# Reshaping a minibinder against a helix-turn-helix protein

We began with a 65-residue minibinder, two helices and a strand, set against a helix-turn-helix protein, or possibly one domain of it.

Starting design: MSEEEERRRRFRRAARAALREALEAEERGESQSLEALLERIRRKFERMERGEPVAPSLYLELPSS

Target: MKLLIINAQSLGSTIRDVRIQKGLTQAELGLKVQMHQKDISIFENNAGNIKLSRLLSICAMLGLKIIIEDDAGTKAGEDMW

Here is the predicted structure of the unmutated complex.
């Protein structure tokens, strides 16, 4: 399933949901990506301040792929494919 | 031929280069937000495409489990 990430809040809540689905606490995820639990908590509530390298590490640990596409050339799916 | 496929390849190449540049900037101590990354991609690709509109969007592909 592919989710459009509109803003930092949506990014943080999506990551939180996936972490919970995988049965990880904030502290456990932090250990895996070398972040303190409080930094995971801040990120999940407001992901706008996270370093890109840390974001990539969290996504990799959770099995998430980051996809960047140019939506301007797709015109609301009318020219899809 | 699919010119859309070629455009997507050029876009992906520009996005990868912009990500590398943003990560290098982080190593030098510069703060890089997600919005700044998307703007880097937009600017880089617009230069390549003679100013045609681009709207980079970020998606997360979730695992099915």
């Amino acid at each position: 399933m592919k989710l459009l990430i509109i803003n930092a809040q949506s990014l943080g809540s999506t990551i939180r949901d996936v972490r919970i689905q995988k049965g990880l606490t904030q502290a456990e995820l932090g250990l895996k990506v070398q972040m303190h639990q409080k930094d995971i908590s801040i990120f999940e509530n407001n992901a706008g301040n996270i370093k890109l390298s840390r974001l990539l590490s969290i996504c990799a640990m959770l099995g998430l792929k980051i996809i960047i596409e140019d939506d301007a050339g797709t015109k609301a799916g009318e020219d899809m494919w | 031929m699919s010119e859309e496929e070629e455009r997507r390849r050029r876009f992906r190449r520009a996005a990868r280069a912009a990500l590398r540049e943003a990560l290098e900037a982080e190593e030098r101590g510069e703060s890089q937000s997600l919005e700044a990354l998307l703007e880097r991609i937009r600017r880089k690709f617009e230069r390549m495409e003679r100013g045609e509109p681009v709207a980079p969007s970020l998606y997360l592909e979730l695992p099915s489990s």

The binder's strand, S57 to L62, lay between two target strands, making backbone hydrogen bonds with M1, L3 and I5 on one side and K65, I67 and E69 on the other. On the binder's first helix, F11 rested against target I68, E69 and D70, while L23 and E26 met the patch around target L52. All the structures and binding effects here were computed rather than measured.

## S57T

We first changed the binder by S57T, and the prediction was no net effect on binding. Threonine kept the strand's backbone bond with target E69 but lost serine's hydrogen bond to D71, while binder L58 gained contact with target I68. Perhaps these balanced out. The starting sequence remained our working design, the basis for the next change and comparison.

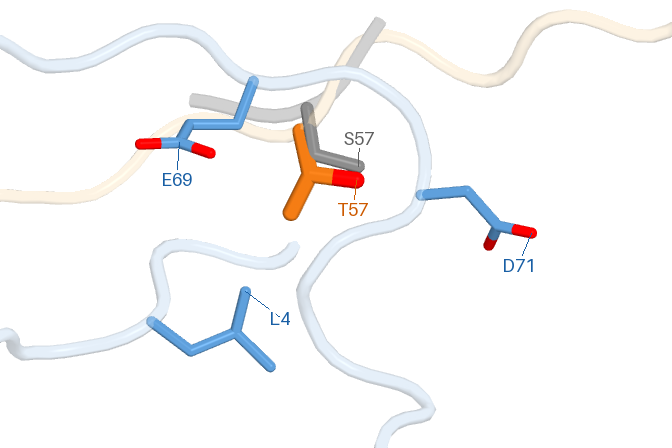
S57T beside target L4, E69 and D71, with the old side chain gray, the new one orange and target residues blue. Only one of the repeated predictions is pictured each time, with dashes for its possible hydrogen bonds; the text follows the consensus of the predictions, so the two can differ.

## F11W

F11W probably left the binder holding less tightly, according to the model. Phenylalanine had lain against target I68, E69 and D70, whereas tryptophan could not be placed with any certainty. The larger ring may not have fitted there, and we kept phenylalanine.

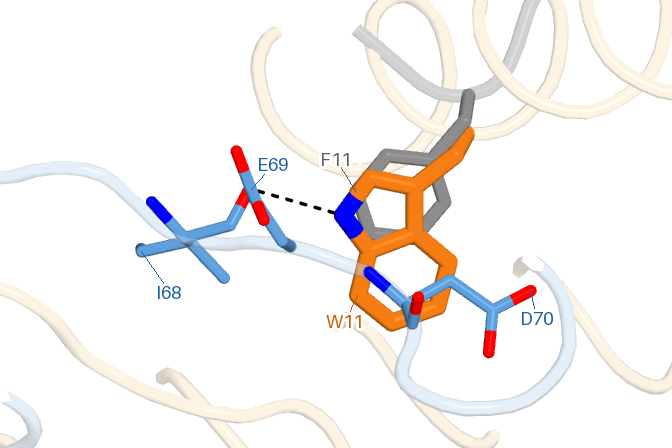
F11W with target I68, E69 and D70.

## S31H+A55R

Carrying S31H+A55R, the binder was expected to attach more firmly. In the loop between its helices, serine had made no lasting contact; histidine lay against target N49 and K51 and hydrogen-bonded to the backbone of N49. Arginine, in the loop before the strand, repeated alanine's contacts with target D70, D71 and A72. The new contacts were histidine's, but neither change was tested alone. Both entered the working design.

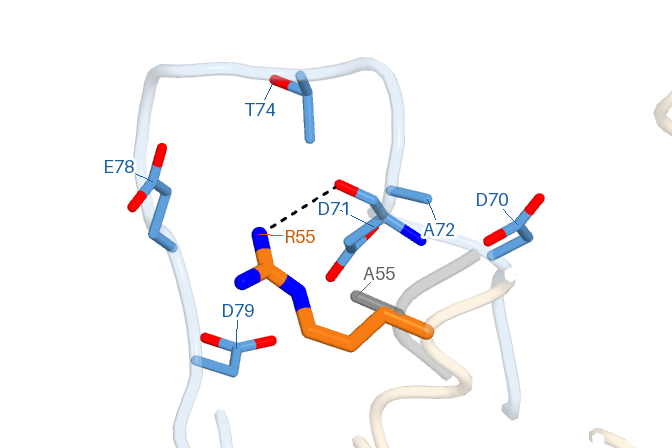
A55R with target residues including D70, D71 and A72.

## L62I

According to the prediction, L62I made the binder no better or worse at holding the target. At the strand's end, isoleucine kept the backbone bond with target M1 and the contact with L64, and traded L3 for V18. One hydrophobic contact apparently substituted for another, and leucine stayed.

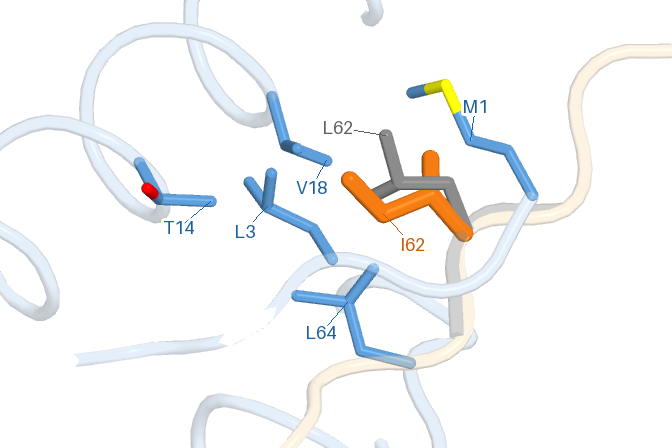
L62I among target M1, L3, T14, V18 and L64.

## L19K

With L19K, modelled binding appeared diminished. Leucine on the first helix had touched target L52; lysine lay against target W81 instead. Contacts formed with target T74 and A76, but binder R55 lost its backbone bonds to target D70 and D71. A charge beside a hydrophobic patch may have shifted the binder, and we dropped the change.

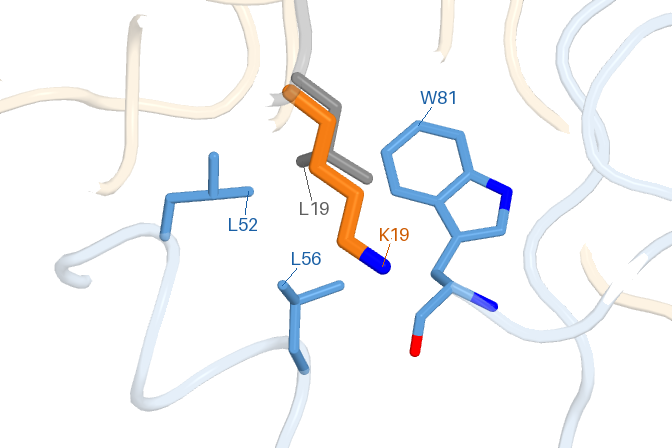
L19K with target L52, L56 and W81.

## F11A

The F11A design, modelled with the target, was seemingly a weaker binder. Alanine had no reliable placement where the ring had covered target I68, E69 and D70. Since a larger and a smaller side chain had both fared worse, the site plausibly suited phenylalanine's size, and we retained it.

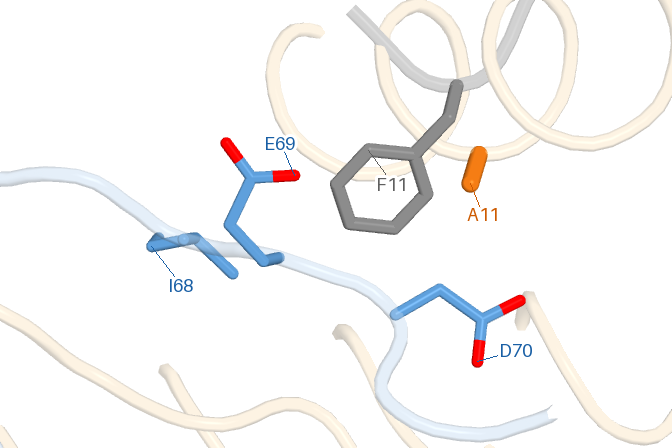
F11A beside target I68, E69 and D70.

## L58V

Next came L58V, and what followed was a predicted enhancement of binding. Valine kept the backbone bond and packing with target I5, and exchanged target I66 for W81. Binder R12 gained a salt bridge to target E69 and binder L60 reached target L11, although H31 no longer packed against target N49. Valine, branched close to the backbone, favors strands and may have seated this one better. We carried it forward.

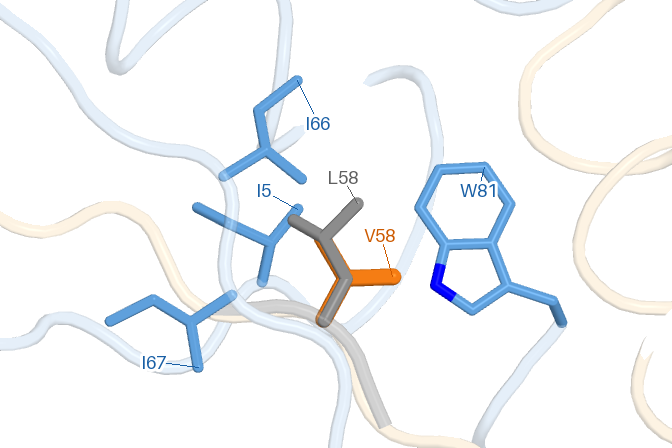
L58V among target I5, I66, I67 and W81.

## L23F

L23F probably left the binder's computed grip about as tight as before. On the first helix, phenylalanine kept leucine's contacts with target S53 and L56 but not L52. A few contacts elsewhere also went, including binder R12's salt bridge, so the contacts did not explain the even result. We kept leucine.

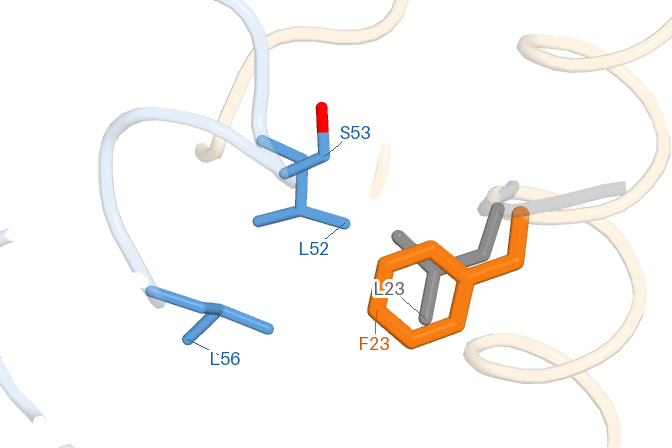
L23F with target L52, S53 and L56.

## L62F

Carrying L62F, the binder was predicted to attach with about equal firmness. The ring kept contact with target L3 and added packing against M1, V18 and L64, but neighboring binder E61 lost its packing against target K65 and I67. This strand end seemed tolerant of different hydrophobic shapes, and the working design stood.

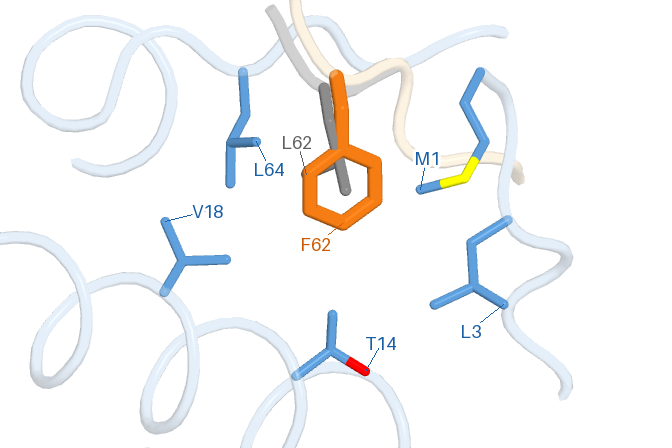
L62F among target M1, L3, T14, V18 and L64.

## R55P

In the prediction, R55P made the binder worse at holding the target. Arginine's backbone had bonded to target D70 and D71, as alanine's had earlier; proline made no persistent contact. Proline lacks a backbone amide hydrogen and restricts the chain's shape, either of which could have broken that pairing. Arginine stayed.

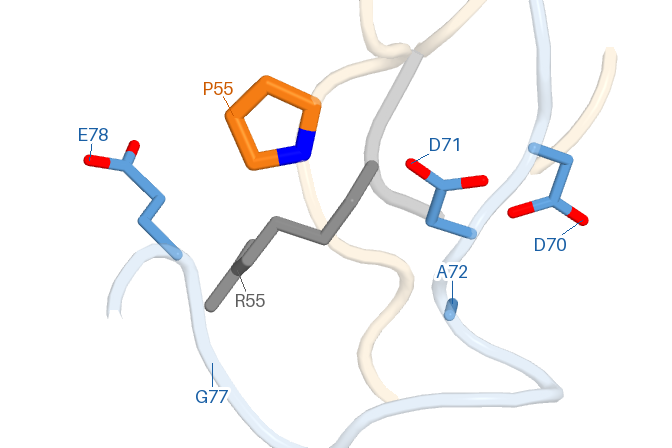
R55P with target residues including D70, D71 and A72.

## E35D

In the presence of E35D, computed binding appeared reduced. Glutamate on the second helix had only grazed target W81, and the shorter aspartate lost even that. So faint a contact hardly explained the result, though aspartate's poorer fit to helices might have mattered. We kept glutamate.

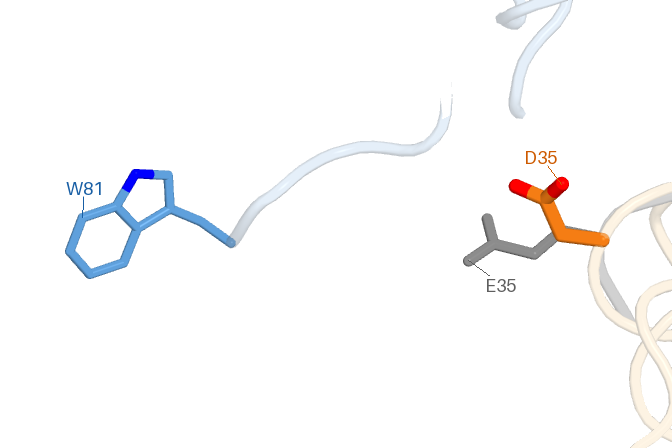
E35D with target W81.

## L38S

Modelled in the complex, the L38S design seemed a weaker binder. Leucine on the second helix had nestled against target I68 and W81, and small, polar serine held neither. That likely left a hydrophobic surface poorly covered, and we set the change aside.

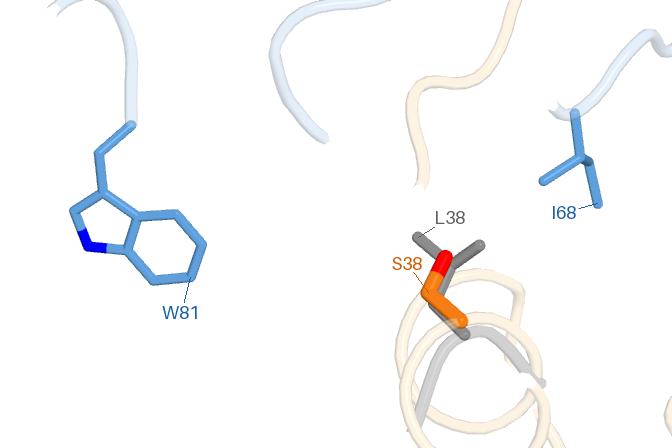
L38S beside target I68 and W81.

## H31P+Q32V

We changed the binder by H31P+Q32V, and predicted binding was impaired. Proline lost histidine's hydrogen bond to target N49 and only brushed K51. Valine touched target L52 but lacked the backbone bond glutamine had made with it. Either loss in this loop could have been responsible, and neither change was kept.

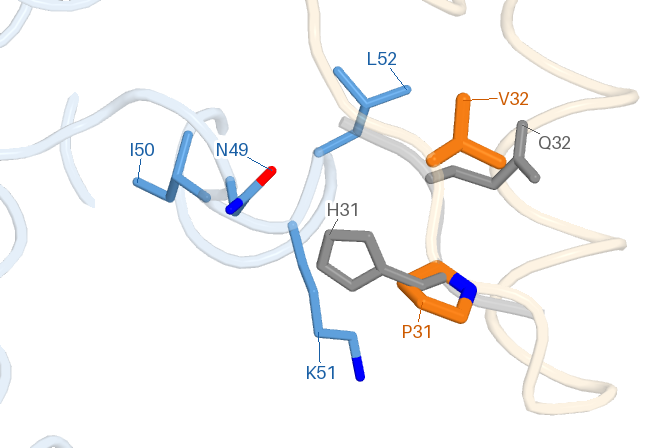
H31P+Q32V with target N49, I50, K51 and L52.

## P56L

P56L probably left the binder gripping more tightly, by the model's estimate. At the start of the strand, proline had merely skimmed target I68, E69 and M80; leucine settled against I68. Binder F45 also reached target D70, although R12's salt bridge and some first-helix packing were lost. Better hydrophobic cover or a freer backbone may have outweighed those losses. The change joined the working design.

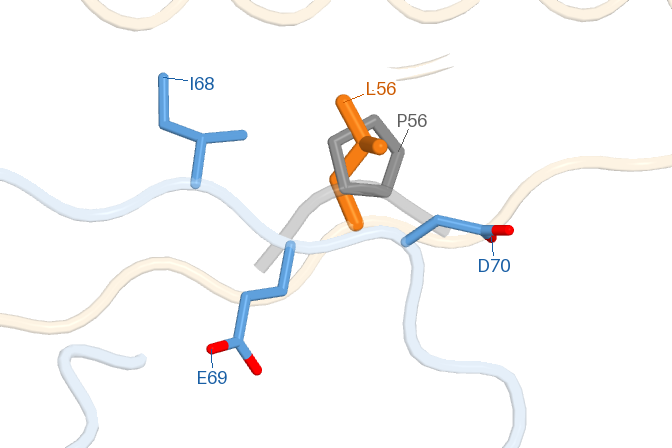
P56L beside target I68, E69 and D70.

## F11N+L23A

With F11N+L23A, the binder was expected to attach far less firmly. Asparagine retained only a glancing contact with target D70, and alanine kept target L52 but lost S53. Despite some gains along the first helix, binder H31 and Q32 lost their hydrogen bonds to the target. Removing both large hydrophobic side chains may have unseated that helix, though we could not apportion the loss. We discarded both changes.

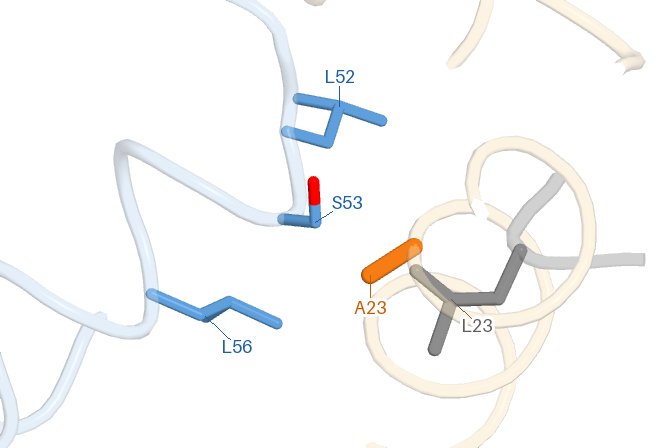
L23A with target L52, S53 and L56.

## R42K

According to the prediction, R42K made the binder about as good at holding the target as before. Arginine on the second helix had scarcely reached target W81, and lysine made no consistent contact; binder L62 also lost its packing against target M1. Exchanging positive side chains at the interface's edge seemed to matter little, and arginine remained.

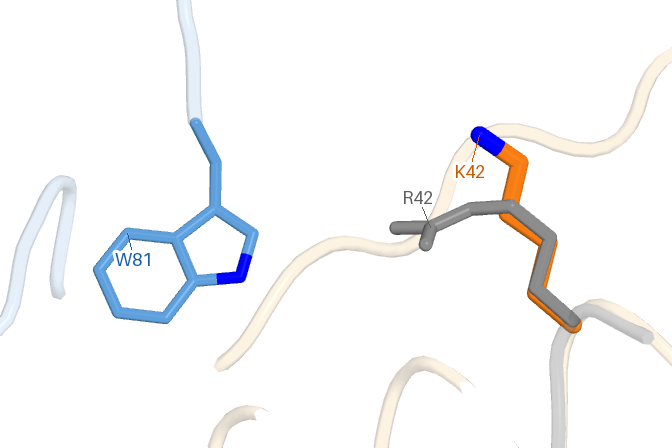
R42K with target W81.

## S31H+A55R+P56L+L58V

The best design overall carried S31H+A55R+P56L+L58V. It was predicted to bind far better than the starting design, with a confidently modelled interface.

Final design: MSEEEERRRRFRRAARAALREALEAEERGEHQSLEALLERIRRKFERMERGEPVRLSVYLELPSS

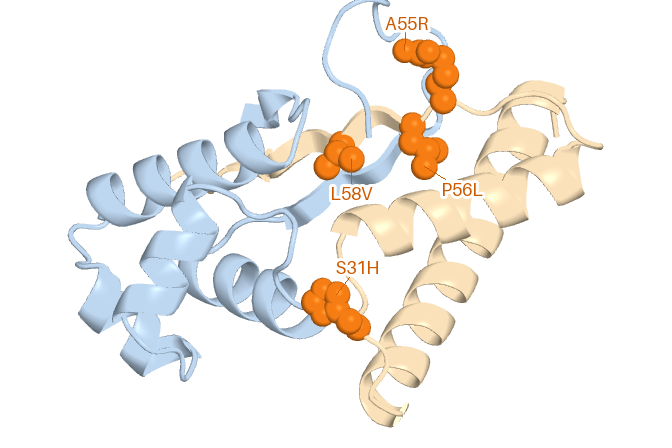
The whole final complex, with the target pale blue, the binder pale orange and side chains that differ from the start as orange spheres.

So what did this target want? The predictions favored a binder strand paired by its backbone with target strands on both sides, with leucine at binder position 56 against target I68 and valine at 58 against target I5. At binder position 62, leucine, isoleucine and phenylalanine served about equally.

From the helices, they favored hydrophobic cover for target I68 and W81, with phenylalanine at binder position 11 and leucine at 38. Near target L52, they accepted leucine or phenylalanine at binder position 23, and favored a loop that hydrogen-bonded through H31 and Q32. Binder E26 also bonded there, though it was never varied.

The predictions argued against proline at binder position 55, where backbone bonds appeared to matter, and against tryptophan or alanine at 11, lysine at 19, aspartate at 35 and serine at 38. They also disfavored H31P+Q32V and, most strongly, removing the hydrophobic bulk at 11 and 23 together.